A lone tryptophan sits in a loop at this target site, near a helix rich in valine and leucine that also carries two lysines. The target is a coenzyme Q-binding protein COQ10 START domain-containing protein from Lasiosphaeriaceae, or possibly one domain of it.

Target sequence: MGPPPIPHNTAAILSLLPIPTPSYGSGGIFTAACSTRIAASPRQVLDIIRDVADYPAWNSFVRSVTIDAQAPCTPEADLPRLNLGTLFTLHVFMNASAPPTAAGRPTPEELSVLEPINEPADAGGAYPARKGWRIAWRARPTLLTPEWALRCERVAELIEIVGADGADGAVETEYFNWETFYGVLPPVVKLAVGGKVADGLGRSMRELKRRTEGLATGRGEWIGML

The design is an 82-residue minibinder with this starting sequence: MDLLKLGLTKKEFEIIISGGFELFWESRDDDDDDDDVIDEFVEAMVEAVEEYNGPNGDLSEETKEELRELFRDRAKEFLAAR

Structure prediction before any mutation:
Amino acid sequence: MGPPPIPHNTAAILSLLPIPTPSYGSGGIFTAACSTRIAASPRQVLDIIRDVADYPAWNSFVRSVTIDAQAPCTPEADLPRLNLGTLFTLHVFMNASAPPTAAGRPTPEELSVLEPINEPADAGGAYPARKGWRIAWRARPTLLTPEWALRCERVAELIEIVGADGADGAVETEYFNWETFYGVLPPVVKLAVGGKVADGLGRSMRELKRRTEGLATGRGEWIGML
Amino acid sequence: MDLLKLGLTKKEFEIIISGGFELFWESRDDDDDDDDVIDEFVEAMVEAVEEYNGPNGDLSEETKEELRELFRDRAKEFLAAR
Repeated sequence: MGPPPIPHNTAAILSLLPIPTPSYGSGGIFTAACSTRIAASPRQVLDIIRDVADYPAWNSFVRSVTIDAQAPCTPEADLPRLNLGTLFTLHVFMNASAPPTAAGRPTPEELSVLEPINEPADAGGAYPARKGWRIAWRARPTLLTPEWALRCERVAELIEIVGADGADGAVETEYFNWETFYGVLPPVVKLAVGGKVADGLGRSMRELKRRTEGLATGRGEWIGML
Repeated sequence: MDLLKLGLTKKEFEIIISGGFELFWESRDDDDDDDDVIDEFVEAMVEAVEEYNGPNGDLSEETKEELRELFRDRAKEFLAAR
């Protein structure tokens, strides 16, 4: 399968060479993408992404999440978290400076992918073996955005890095995040909010990195707050 | 303008116009007035039609003006209905 064609350490990019998503494949109109290295394991990053109750503490792009429904037979420990098939609503803030009292744009979603990545190295040597996690969510249709007019899916890949010169045995994450837009509305979406979407993904990525790294080293920070 | 050559029914095109305007309205800057939002919407919709038209090339200026008038009238209708 191989890594997405997102350069390392990409703060925010809007691309007309769309990256396929798990649910919709090729044929997108545009992609917003970002990437960074996070000094925490893929599992640690994944746990922060899934813990939507904590988003108000760190995520300025998606400042809260409402879980609308969980899939049947969801374990009790997972009920407050994102799981495969969770129906949820993001409260999205395109402007970073929006006041705390502002209502976000409600964006109904379904968590479409939650799976391990375990891919062998490319036989031709283009990329090493990939181990980690994939998590994705896709927009649910609304009256004004039926599925034929607009489909989009946001994907994160959390790839394990085991550095030769890293701190003794530390596992880090190469974080790739992209959202691809399909249908007839995306040219309008791109022109109206494309830059704001890319900036929002980049902003939430930097905040995710900060939060995760703080918690990975930050037992002392919590203890220090006491 | 013959909307059927875009491969959309009239009802489908109305959904696209409504959805497009709503997106600009909801994403407007704090200091935008109604005319600012309408102008941005109109230009974005003309560009979207050009992209959708694809390999047929750029639209003539006459066609673009017809589309601008259409989209502007529809934006004003949406605002009046609010």

Every structure and binding outcome here is computed, and nothing has been measured. Each variant is built from and compared with the parent sequence, meaning the best design so far. Substitutions are always in the binder.

The first variant carries I16L, E26D and S27A, all in helix 1, and is a better predicted binder. The starting design cannot be placed reliably on the target, so there are no old contacts to compare. Now L16 rests on target V184 and L185, D26 forms a salt bridge with target R105, and the backbone of A27 hydrogen-bonds to target K196. Leucine suits a nonpolar patch and aspartate suits an arginine, but their contributions cannot be separated. All three substitutions enter the parent sequence.

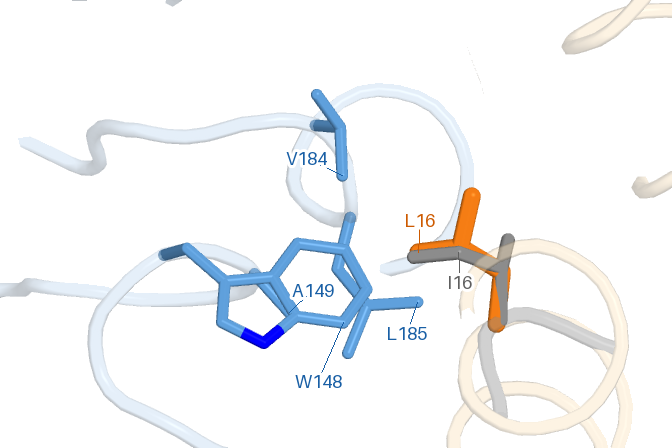
I16L is shown with target W148, V184 and L185, with the old side chain gray, the new one orange and the target's residues blue. Only one of the repeated predictions is pictured each time, with dashes for its possible hydrogen bonds; the description keeps to bonds found in a majority of the models.

With E51L and Y52H in helix 2, computed binding goes up. E51 lies against target P187, whereas L51 reaches both P187 and target I29, nonpolar neighbors that plausibly prefer leucine to a charged group. Histidine keeps the tyrosine's contact with target V184. Elsewhere, binder L23 and A44 settle onto target V188. Both substitutions are kept.

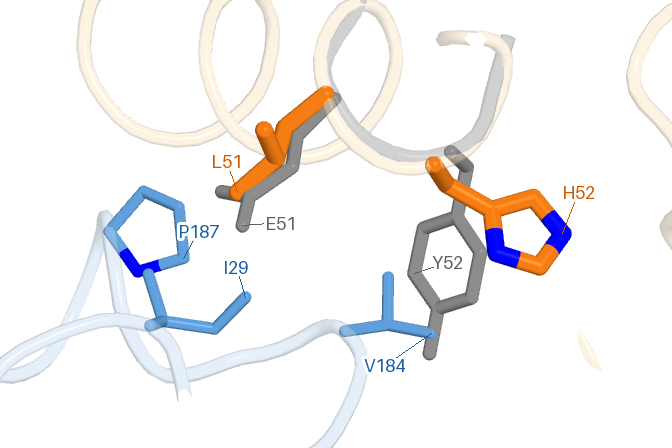
E51L and Y52H appear with target I29, V184 and P187, with the old binder laid onto the new pose.

L8F, in a loop, and E43L, in helix 2, make a far better predicted binder. L8 only grazes target W148, the site's tryptophan, while the larger phenylalanine ring lies against both W148 and target V184. E43 has no consistent partner, but L43 meets target L191. Each substitution adds hydrophobic contact, so either or both could account for the gain, and both are carried forward.

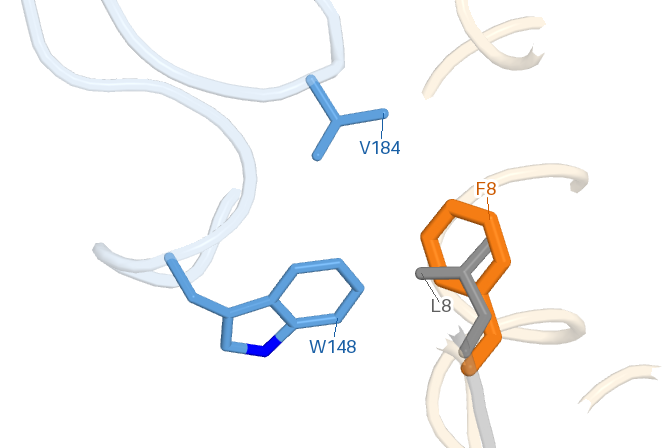
L8F is shown with target W148 and V184.

The single substitution L23I, in helix 1, improves the modelled interface. Leucine contacts target V188, and isoleucine covers V189 as well, although binder I15 loses touch with target L144. The two side chains are the same size, so the benefit probably comes from shape: isoleucine branches closer to the backbone and seems to fit these adjacent valines better. I23 joins the parent sequence.

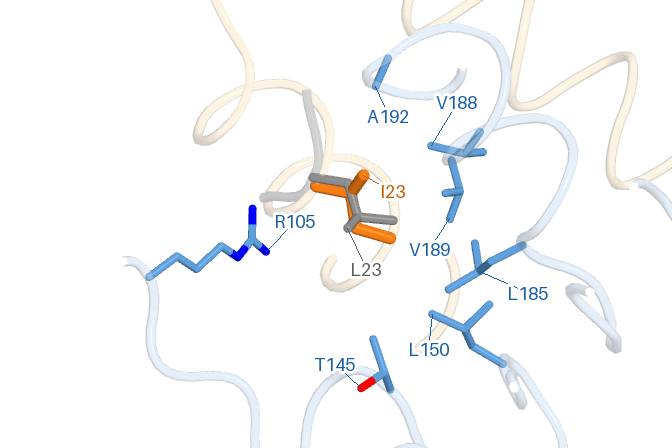
L23I is shown among target residues including L185, V188, V189 and A192.

Combining L16F, I23M and D26N in helix 1 sends computed binding sharply down. F16 keeps target V184 and L185 but lacks the contact that L16 by now makes with target W148, and binder F8 loses W148 too. M23 adds L185 to its valine partners, while N26, like D26 in this parent, only skims target R105. Poorer coverage of the tryptophan is a plausible cause. The parent sequence stands.

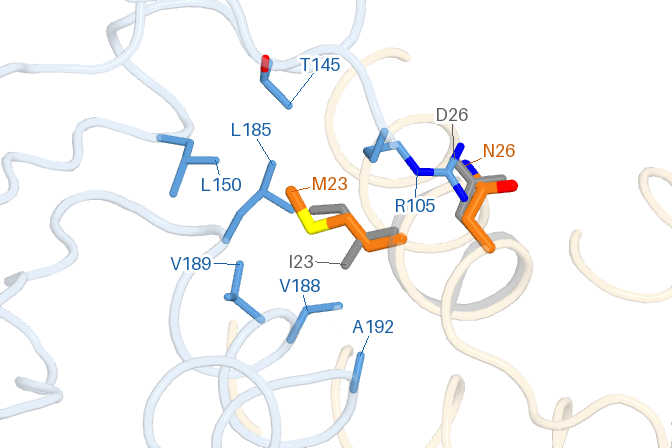
I23M and D26N appear with target residues including R105, L185, V188 and V189.

The variant with L16Y and F24Q, both in helix 1, is a far poorer predicted binder. Y16 stays on target V184 and L185 but misses W148, and binder F8 comes away from both W148 and V184. F24 spreads over target V188, L191 and A192, whereas the polar glutamine merely brushes A192. Hydrophobic packing thus appears to suffer in two places, and neither substitution is kept.

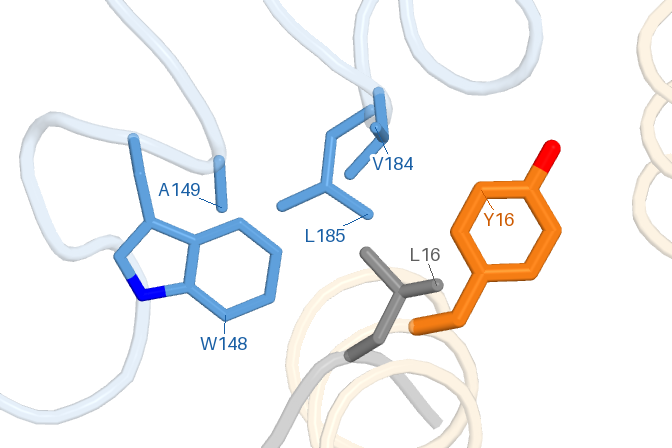
L16Y is shown with target W148, A149, V184 and L185.

When helix 1 takes I15L, L16Y and G19V, the modelled interface deteriorates badly. L15 retains target P146 and W148, Y16 trades W148 for target V188, and V19 presses on target L185, which glycine hardly reaches. Despite some gains elsewhere, binder F8 loses W148, E22 loses target L144 and I23 loses V188. The added bulk may reseat the helix unfavorably. The variant is dropped.

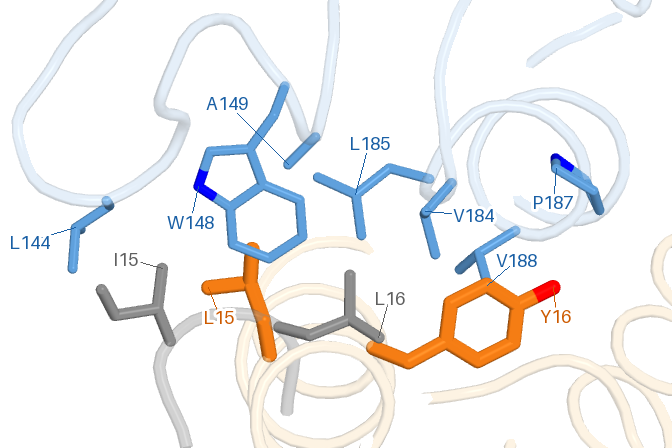
L16Y and I15L appear with target residues including W148, V184, L185 and V188.

F24Y in helix 1, together with M45A in helix 2, lowers computed binding steeply. Y24 preserves the phenylalanine's contacts and adds a hydrogen bond to the backbone of target A192. Alanine, however, scarcely reaches target V188, on which M45 rests. Binder F8 and L16 also lose target W148, and L16 loses target V184. The new hydrogen bond apparently cannot make up for the lost packing, and the parent sequence is unchanged.

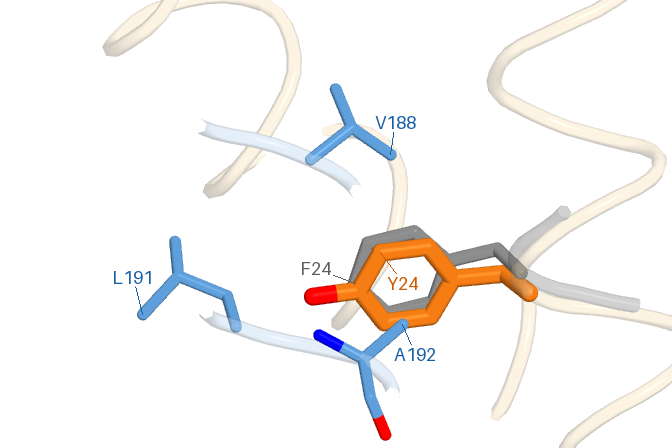
F24Y is shown with target V188, L191 and A192.

Pairing L16M in helix 1 with L51G in helix 2 gives a poorer predicted binder. Methionine holds target V184 and L185 but not W148, and glycine has no side chain to replace leucine on target I29. Glycine also tends to loosen helices, which might contribute. Binder F8 slips off W148 and M45 off target V188. Neither substitution is retained.

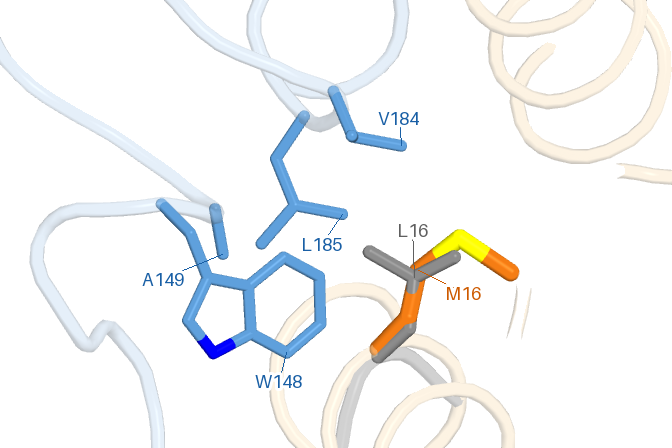
L16M appears with target W148, A149, V184 and L185.

With I23L and D26E in helix 1 and H52Y in helix 2, computed binding goes down by a large margin. The longer E26 makes a salt bridge to target R105, which D26 only skims, and Y52 stays on target V184. L23 gives up target V188, however, and binder F8, A27 and E47 lose target W148, A192 and P187, respectively. Undoing the favorable L23I probably explains part of the drop. The parent sequence stays.

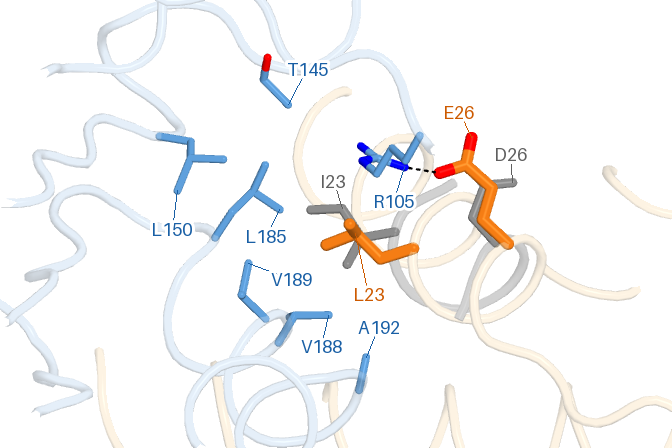
I23L and D26E are shown with target residues including R105, V188 and V189.

G20W alone, in helix 1, produces a far poorer predicted binder. Glycine sits just within reach of target L185 and V188. Tryptophan lies against both, adds target V189 and hydrogen-bonds to the backbone of target L144. Yet binder I15 and L16 lose target W148, and F8 loses target V184. The large ring likely acts as a wedge, gaining its own contacts at its neighbors' expense. G20 is retained.

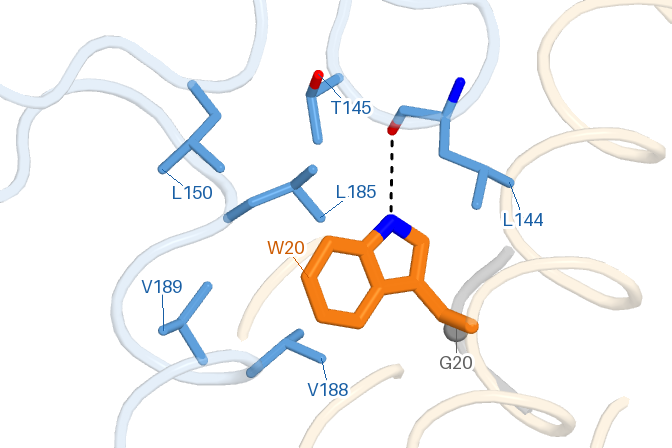
G20W appears with target residues including L144, L185, V188 and V189, with the old binder laid onto the new pose.

E40R and E47A, both in helix 2, leave computed binding essentially unchanged. R40 hydrogen-bonds to the backbone of target L191, a residue that E40 only grazes. A47 gives up most of the glutamate's contact with target P187, while binder L51 picks up that proline. These effects may cancel, or each may be small. The variant is not adopted.

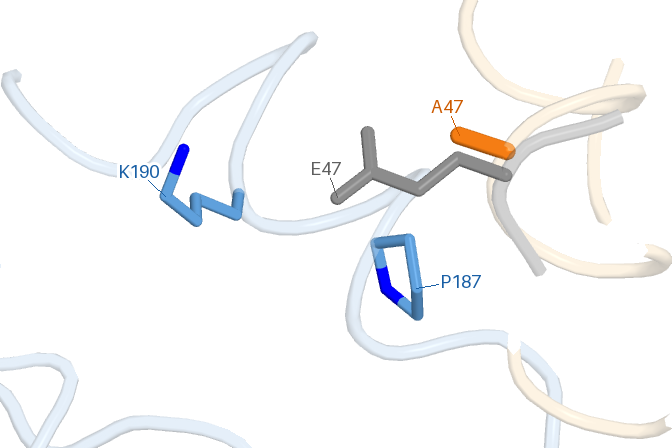
E47A is shown with target P187 and K190.

A variant with L16F and G20Y in helix 1 and E40R in helix 2 has a much poorer modelled interface. F16 keeps target W148 but leaves V184 and L185. Y20 lies against target L144 and L185 and hydrogen-bonds to the L144 backbone, while R40, like E40, hardly meets target L191. Binder F8, E22 and I23 lose V184, L144 and V188 on the target, respectively. As with G20W, a ring at position 20 seems to displace its neighbors, though F16 may share the blame. Nothing is carried forward.

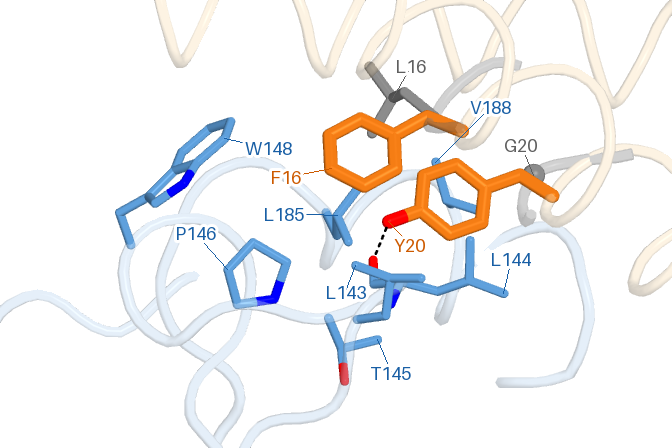
L16F and G20Y appear with target residues including L144, W148 and L185, with the old binder laid onto the new pose.

Introducing A44Y and A48Y into helix 2 makes computed binding fall sharply. The alanines sit against the target, A44 on V188 and L191 and A48 on V184 and P187. Y44 manages only a glancing contact with L191, and Y48 lies on P187 and V188. The whole binder shifts, taking its F8 and L16 off target W148, which suggests too little room for both rings. The alanines stay.

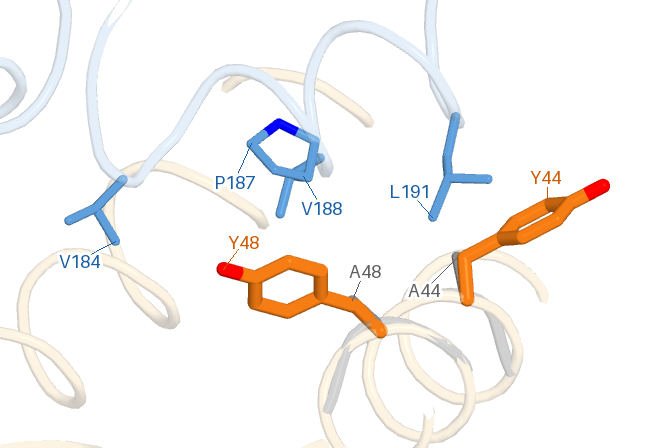
A48Y and A44Y are shown with target V184, P187, V188 and L191, with the old binder laid onto the new pose.

I15T in helix 1 and A48E in helix 2 yield a far poorer predicted binder. T15 keeps the isoleucine's partners, target P146 and W148. E48 retains target V184 and P187 and adds V188, but binder F8 loses W148 and V184, and I23 loses V188. Pushing a longer, charged side chain into a nonpolar patch is the likelier problem, although this variant does not isolate it. The parent sequence remains as it is.

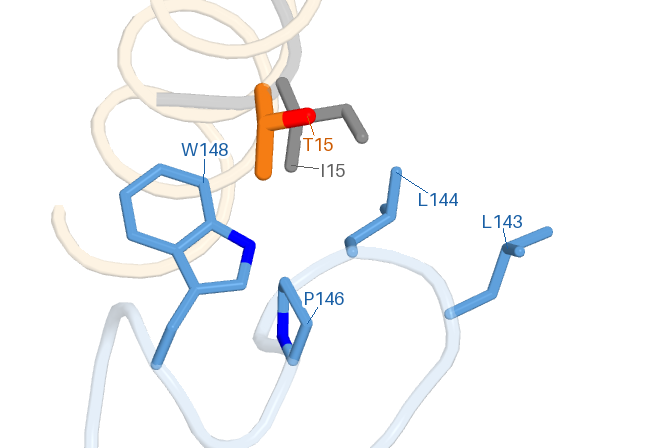
I15T is shown with target L143, L144, P146 and W148.

With I15T and F24M in helix 1 and E40R in helix 2, the modelled interface improves. T15 again holds target P146 and W148. The flexible M24 keeps target L191 and A192 while giving up V188, and R40 lies against L191 more fully than E40, perhaps using its long nonpolar stem. The contacts do not reveal which substitution helps, but threonine's acceptability here points toward A48E as the previous variant's problem. All three enter the parent sequence.

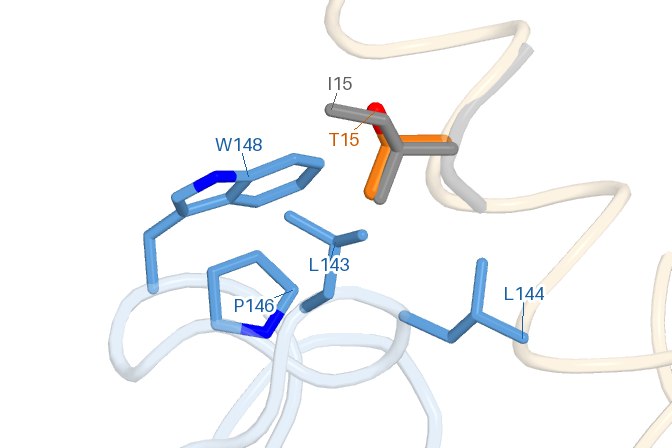
I15T appears alongside target L143, L144, P146 and W148.

L16V, G19V and G20L together in helix 1 drive computed binding far down. In the parent, L16 spans target W148, V184 and L185, and both glycines lightly touch L185. The variant has no reliable placement, so its contacts cannot be read. Shortening residue 16 while enlarging 19 and 20 may keep the helix from seating. It is discarded.

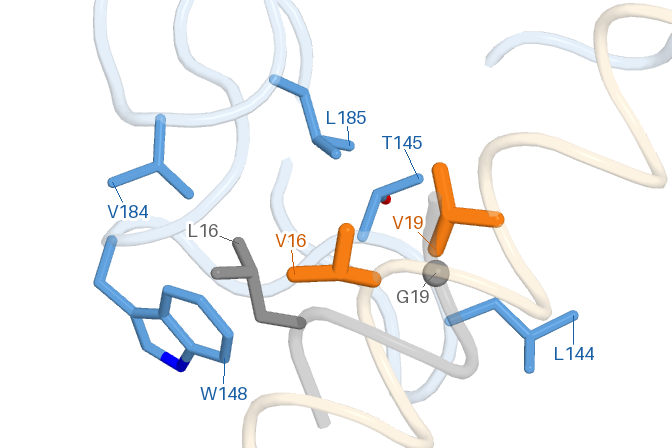
L16V and G19V are shown with target L144, T145, W148, V184 and L185.

E12K and G19Y, also in helix 1, give a predicted binder about as good as the parent. Lysine rests on target W148 just as glutamate does, so charge may matter little there. Y19 reaches target T145, P146, A149, L150 and L185, far more than glycine does, while binder E22 loses target L144. The contacts do not explain why the extra packing brings no net gain. Neither substitution is adopted.

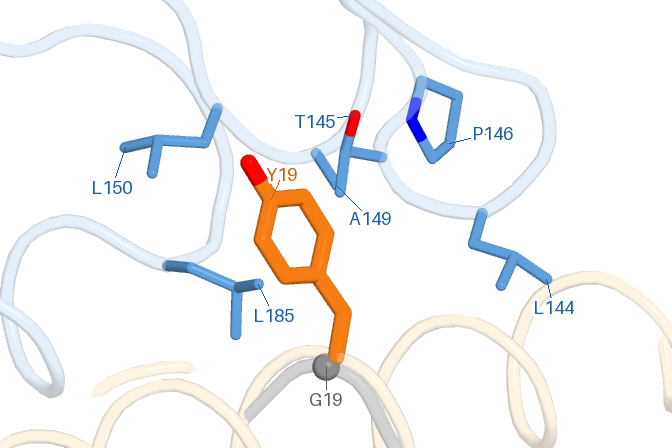
G19Y appears with target L144, T145, P146, A149, L150 and L185.

The best design overall carries L8F, I15T, I16L, L23I, F24M, E26D, S27A, E40R, E43L, E51L and Y52H. It is a far better predicted binder than the start, and its interface is modelled with confidence.

Final sequence: MDLLKLGFTKKEFETLISGGFEIMWDARDDDDDDDDVIDRFVLAMVEAVELHNGPNGDLSEETKEELRELFRDRAKEFLAAR

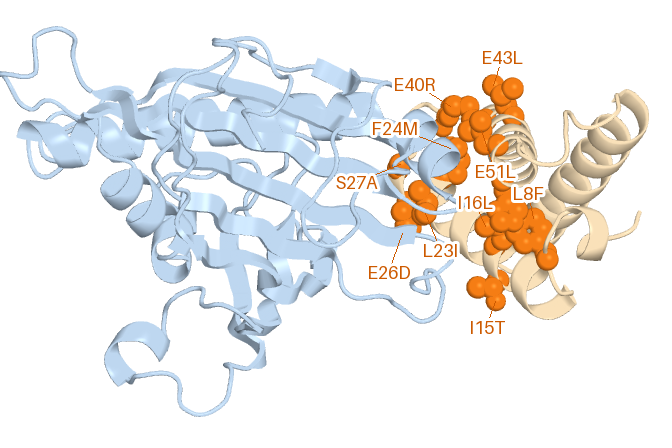
The whole final complex is shown with the target pale blue, the binder pale orange and the side chains that differ from the start as orange spheres.

The predictions favor a binder that covers target W148 and the nonpolar stretch from V184 to A192 at the same time. Around the tryptophan, they favor an aromatic F8 and a medium-sized L16, each bridging W148 and V184, supported by binder E12 and T15. Every variant that replaces L16 fares worse, though always alongside other substitutions. Along the target helix, the favored binder residues are isoleucine at 23 for V188 and V189, a hydrophobic side chain such as methionine at 24 for L191 and A192, and M45 for V188. Binder R40, L51 and H52 extend the packing to target L191, I29 and V184, respectively. Salt bridges from binder D29 to target K196 and from binder E47 to target K190 complete the model, although their worth is not tested alone.

The predictions also favor small side chains where the proteins appear to approach closely: glycine at binder position 20 and alanine at 44 and 48. They argue against large rings at those positions and, less directly, against a charge at 48, glutamine at 24, or cutting back 45 and 51. Above all, they disfavor gaining a hydrogen bond, a salt bridge or extra local contact at the cost of the packing on target W148, V184 and V188.